# Nanobody design against a DUF402 domain-containing protein

The starting design was a nanobody that set all three CDR loops against a DUF402 domain-containing protein from the FCB group.

Starting design: QVQLVESGGGLVQVGGSLRLSCVVSGSLLRFSDVGWYRQAPGKRREMVADINKFENDDYAGSVKGRFTISRDNAKKTSYLQMNNVKPEDTGVYYCRLRRLSDYWGQGTQVTVSS

Target: MCDLVARGTDWVVLSYVSNRAWEVAGALLPAGSQTLAFYQTDVAHVLWRMCAPSGNLKGHLFHICRDVQVEEHKVSYLDLLLDIWISSDGVVEVLDREDVDVCYREGKLGEADLKAIAAEEKRIVTHWPVLVREMDALLSDL

Numbering is sequential along each chain, with no antibody scheme. In CDR1, Phe31 nestled among the target's strand residues, including Trp22, Trp48 and Leu61. CDR2 ran along target Tyr16 to Trp22. In CDR3, Arg99 met a cluster of target aspartates, and Leu100 a leucine-rich patch.

All structures, gains and losses described here were computed, not measured. Each trial altered the best binder so far, called the template.

## Trial 1

The p.Phe31Leu and p.Lys53Pro variant was a far weaker predicted binder than the template. No reliable binding position emerged. Phe31 and Lys53 had both leaned on target Trp48, and Lys53 had hydrogen-bonded to target Tyr77, which proline's side chain cannot do.

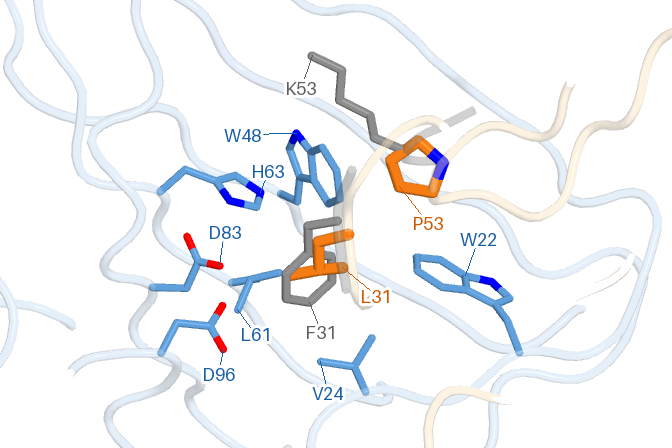
Changes p.Phe31Leu and p.Lys53Pro near target Trp22, Trp48 and Leu61, with old side chains gray, new ones orange and target residues blue. Dashes in these pictures mark polar contacts in a single prediction; the text goes by what most predictions agree on, which may be fewer bonds.

## Trial 2

With p.Arg30Phe and p.Arg99Lys, the binder's modelled hold loosened greatly. Phe30 lost arginine's salt bridge to target Asp96. Lys99 still paired with that aspartate but no longer with target Asp79 or Asp83, suggesting that the acidic cluster suited arginine's broad guanidinium group better.

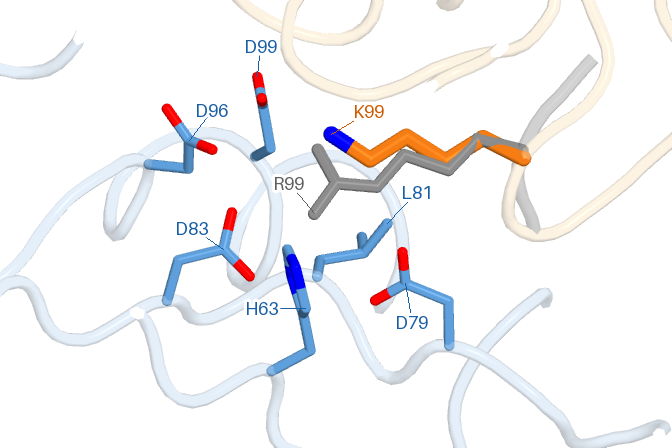
Change p.Arg99Lys among target Asp79, Asp83 and Asp96.

## Trial 3

Carrying p.Phe31Asp and p.Leu100Tyr, the binder was predicted to be much weaker than the template. It could not be placed with confidence. Aspartate plausibly clashed chemically with Phe31's largely hydrophobic pocket, while tyrosine added bulk where Leu100 had met target Leu78, Leu81 and Leu109.

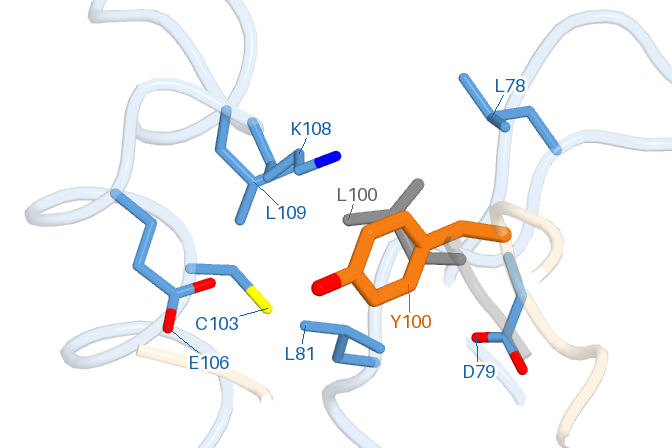
Change p.Leu100Tyr near target Leu78, Leu81 and Leu109.

## Trial 4

Once given p.Phe54Val and p.Glu55Gly, the nanobody was expected to bind far less strongly. Val54 kept target Tyr16 and Trp48 but exchanged Thr35 for Trp22. Gly55 gave up a backbone hydrogen bond to target Asn19, a salt bridge to Arg20 and packing against Trp22. Both smaller residues probably left the surface poorly filled.

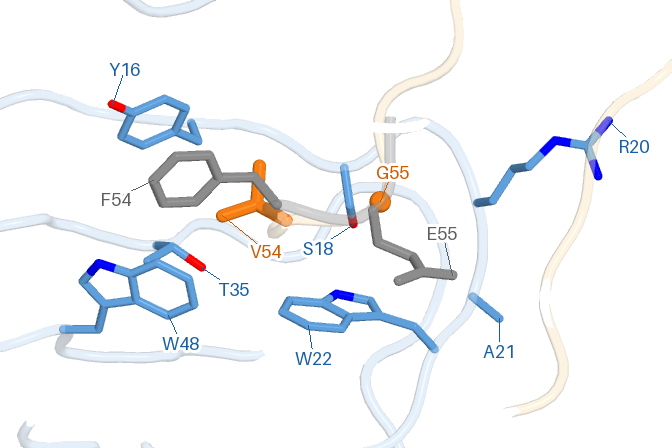
Changes p.Phe54Val and p.Glu55Gly beside target Tyr16, Arg20 and Trp22.

## Trial 5

When the binder took on p.Leu28Tyr and p.Asn56His, its predicted engagement was enhanced. Tyr28 left target Leu81 to lie along Asp96, Glu98 and Asp99, adding a hydrogen bond to Glu98. His56 still touched target Asn19 but lost asparagine's hydrogen bonds to the target backbone. A polar group facing the acidic patch may have outweighed that loss, though neither change was isolated. Both entered the template.

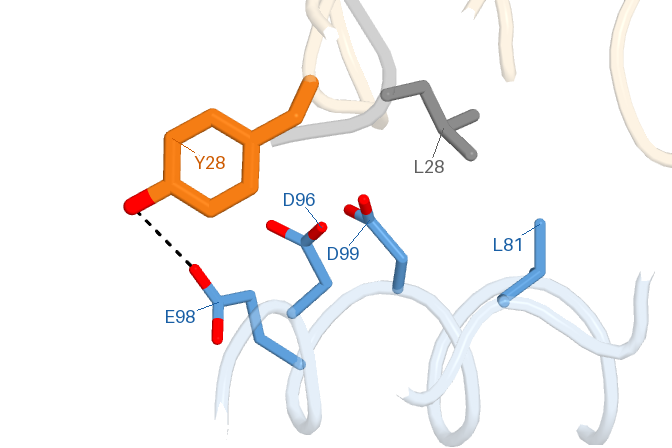
Change p.Leu28Tyr beside target Asp96, Glu98 and Asp99.

## Trial 6

The p.Phe31Leu and p.Ser101Gly variant, set against the new template, was a weaker computed binder. Leu31 retained target Trp48 and Leu61 but lost Trp22, Val24, His63 and Asp83, suggesting an underfilled pocket. Binder position 101 only grazed target Lys108 before and after.

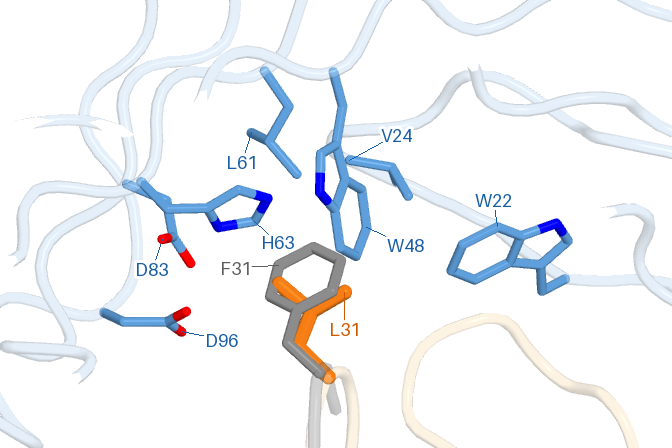
Change p.Phe31Leu among target Trp22, Trp48 and Leu61.

## Trial 7

With p.Phe54Leu and p.Ser101Asp, the predicted hold on the target loosened. Leu54 kept phenylalanine's partners and added target Trp22, while Asp101 formed a salt bridge with target Lys108. Binder Tyr103 lost its hydrogen bond to target Glu106, but the contacts did not clearly explain the decline.

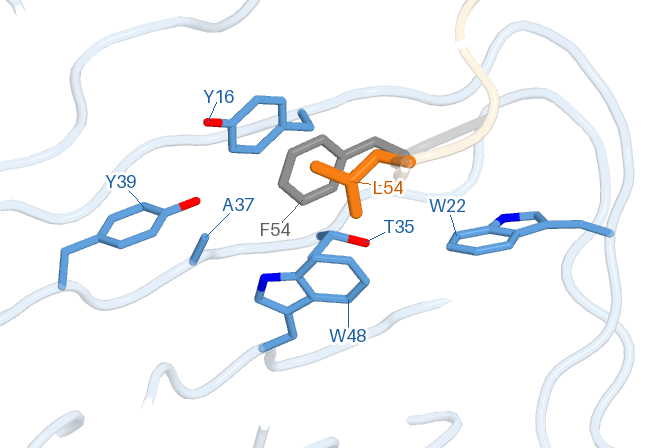
Change p.Phe54Leu near target Tyr16, Thr35 and Trp48.

## Trial 8

Carrying p.Ser27Asp and p.Asp57Ser, the binder was modelled as far weaker than the template. Its placement became uncertain. Ser27 had brushed target Asp99, which might repel an aspartate, and the shorter Ser57 may not have preserved Asp57's hydrogen bonding to target Asn19.

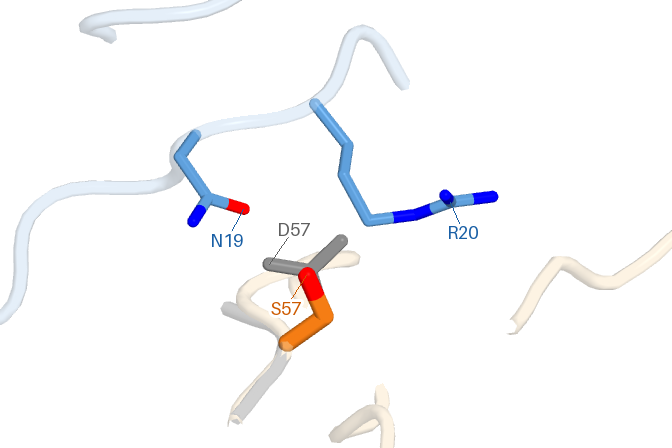
Change p.Asp57Ser, laid onto the template's pose, beside target Asn19 and Arg20.

## Trial 9

Altered by p.Phe54Pro and p.Ser101Gly, the nanobody was expected to bind much less strongly. Pro54 traded target Thr35 for Trp22, and Gly101, like serine, hardly reached target Lys108. Contacts gained elsewhere did not compensate, perhaps because proline removed an aromatic face and constrained CDR2.

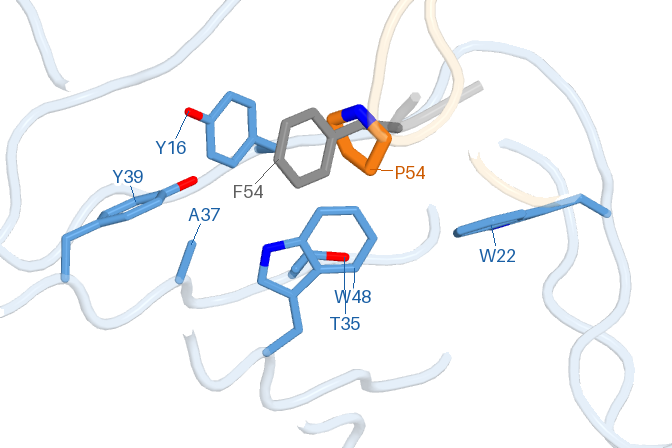
Change p.Phe54Pro near target Tyr16, Trp22 and Trp48.

## Trial 10

When the binder acquired p.Phe54Ile and p.Arg99His, its computed engagement was severely impaired. Ile54 also swapped target Thr35 for Trp22. His99 hydrogen-bonded to target Asp79, but arginine's salt bridges vanished, consistent with histidine being shorter and mostly uncharged.

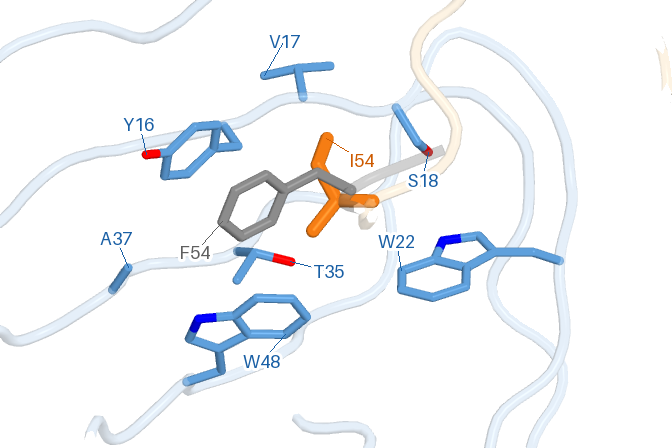
Change p.Phe54Ile among target Tyr16, Trp22 and Thr35.

## Trial 11

The p.Asp57Tyr and p.Arg99Asp variant was a much poorer predicted binder than the template. No dependable complex resulted. Asp99 in the binder would presumably be repelled by the target aspartates that arginine had bridged, and bulky Tyr57 may have disturbed the hydrogen bonds to target Asn19.

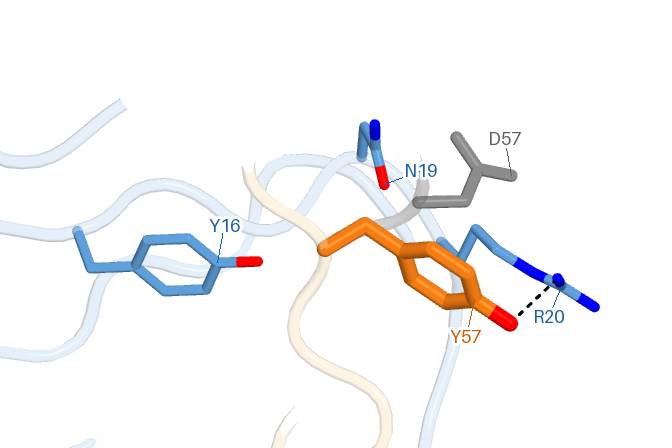
Change p.Asp57Tyr near target Tyr16, Asn19 and Arg20.

## Trial 12

With p.Tyr28Asn and p.Glu55His, the modelled hold tightened. Asn28 kept tyrosine's hydrogen bonds and added others to target Asp96 and Asp99, suggesting that a compact amide suited this patch. His55 kept the backbone bond to target Asn19 and packing against Trp22, but gave up the Arg20 salt bridge. The gain belonged to the pair, and both changes joined the template.

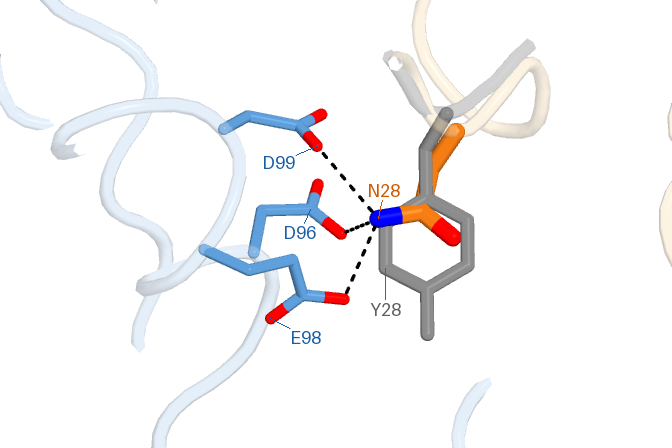
Change p.Tyr28Asn beside target Asp96, Glu98 and Asp99.

## Trial 13

Bearing p.Asn28Leu and p.Lys53Pro, the binder was predicted to be weaker than the updated template. Nonpolar Leu28 returned to target Leu81 and lost the hydrogen bonds to the acidic patch. Pro53 touched target Trp22 instead of Trp48 and Tyr77. The backbone bond to target Asn19 passed from binder His55 to Phe54, suggesting a shifted CDR2.

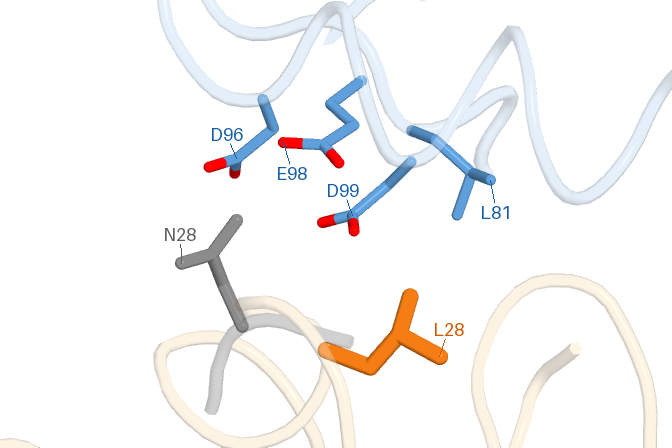
Change p.Asn28Leu near target Leu81, Glu98 and Asp99.

## Trial 14

After p.Arg30Lys and p.Phe31Met, the nanobody was expected to bind far less tightly. Lys30 preserved the salt bridge to target Asp96 but not arginine's packing against Trp22 and Val24. Met31 lost those same packing partners, along with target Asp83 and Leu95. Conserving charge and hydrophobicity apparently could not replace the flat side-chain groups.

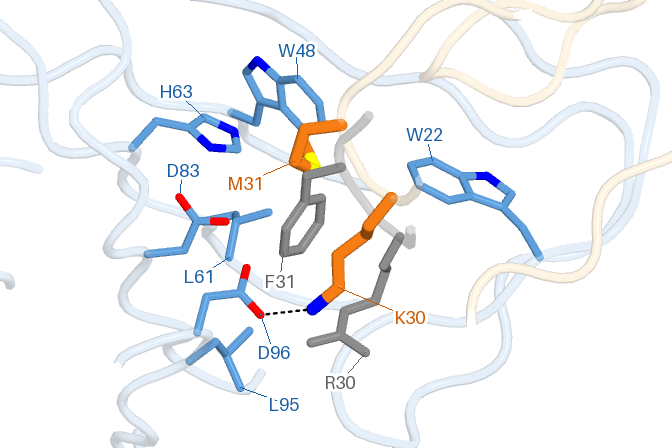
Changes p.Arg30Lys and p.Phe31Met among target Trp22, Trp48 and Asp96.

## Trial 15

When the binder took on p.Asn28Pro and p.His55Gly, its predicted engagement fell sharply. Pro28 still lay against target Asp96 and Asp99 but, lacking any hydrogen-bond donor, bonded to neither. Gly55 retained the backbone bond to target Asn19 but had no side chain to rest on Trp22.

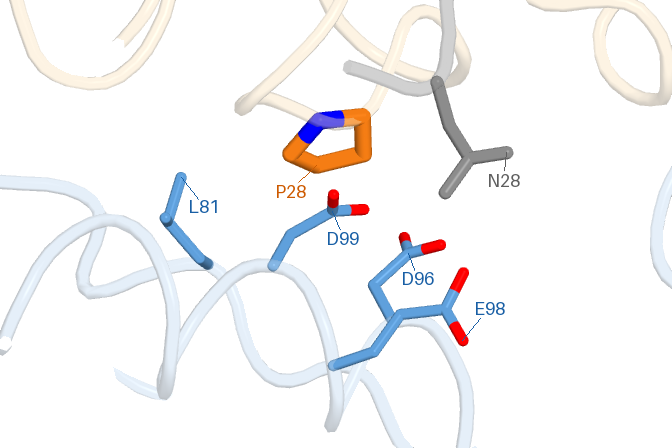
Change p.Asn28Pro beside target Leu81, Asp96 and Asp99.

## Trial 16

The p.Lys53Pro and p.His55Glu variant, compared with the template, was a far weaker computed binder. Its position on the target was unresolved. Glu55 had been accommodated in earlier templates, so the likelier cause was proline replacing Lys53, which had engaged target Trp48 and Tyr77.

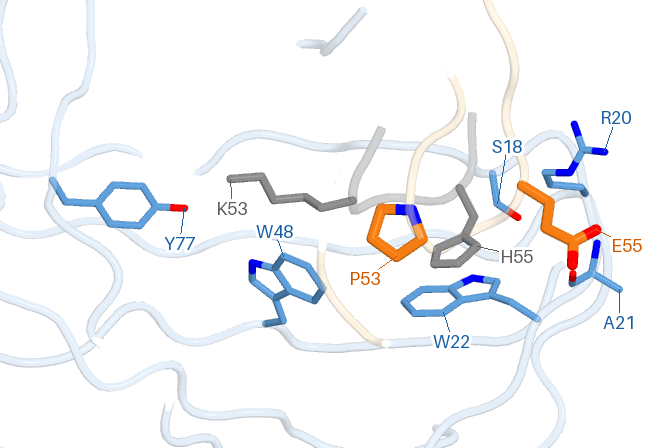
Changes p.Lys53Pro and p.His55Glu, laid onto the template's pose, near target Trp22, Trp48 and Tyr77.

## Trial 17

With p.Phe31Leu and p.Leu100Phe, the predicted hold loosened greatly. Leu31 lost target Val24, His63 and Leu95, whereas Phe100 kept leucine's partners and added target Lys108. Binder Asn28 also lost its hydrogen bond to target Glu98. An underfilled pocket again seemed likely, though the larger Phe100 may have contributed.

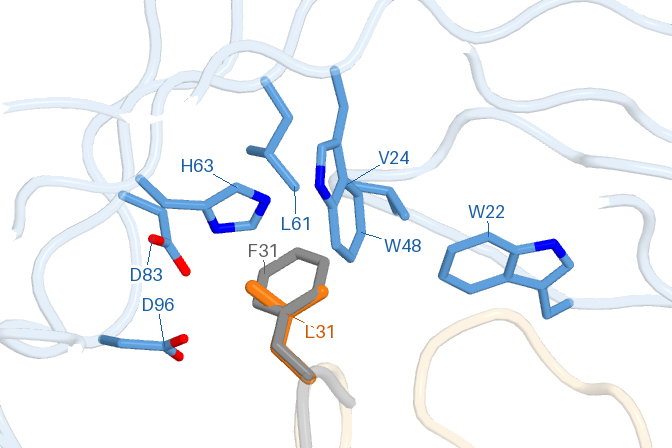
Change p.Phe31Leu among target Val24, Trp48 and His63.

## The final design

The best design came from trial 12 and was predicted to bind far better than the start, from which it differed by p.Leu28Asn, p.Glu55His and p.Asn56His.

Final sequence: QVQLVESGGGLVQVGGSLRLSCVVSGSNLRFSDVGWYRQAPGKRREMVADINKFHHDDYAGSVKGRFTISRDNAKKTSYLQMNNVKPEDTGVYYCRLRRLSDYWGQGTQVTVSS

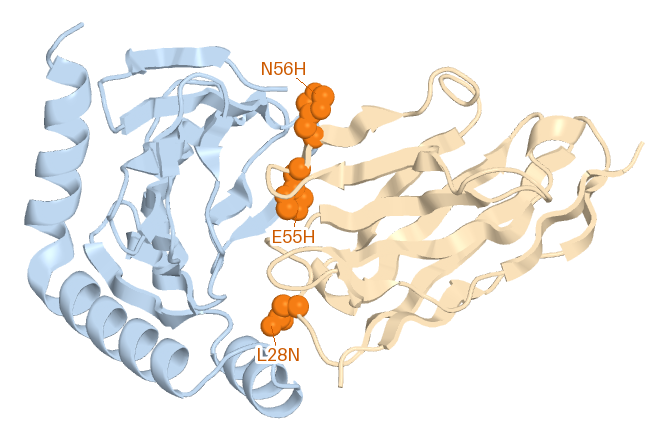
The final complex, with the target pale blue, the binder pale orange and side chains differing from the start as orange spheres.

## What the predictions favored

Changes always came in pairs, so preferences at single positions remained inferences. The predictions favored phenylalanine at binder positions 31 and 54, covering the hydrophobic surface around target Trp48, and leucine at binder position 100. They favored the binder's Arg30 against target Asp96, and its Arg99 bridging target Asp79, Asp83 and Asp96.

Binder position 28 fared best with a hydrogen-bond donor, especially asparagine, facing the acidic patch around target Glu98. Histidines at binder positions 55 and 56 accompanied the gains, and Asp57 kept CDR2 bonded to target Asn19.

The predictions disfavored binders with proline at 28, 53 or 54, glycine at 55, nonaromatic residues at 31 or 54, or any tested replacement for Arg30 or Arg99, even lysine.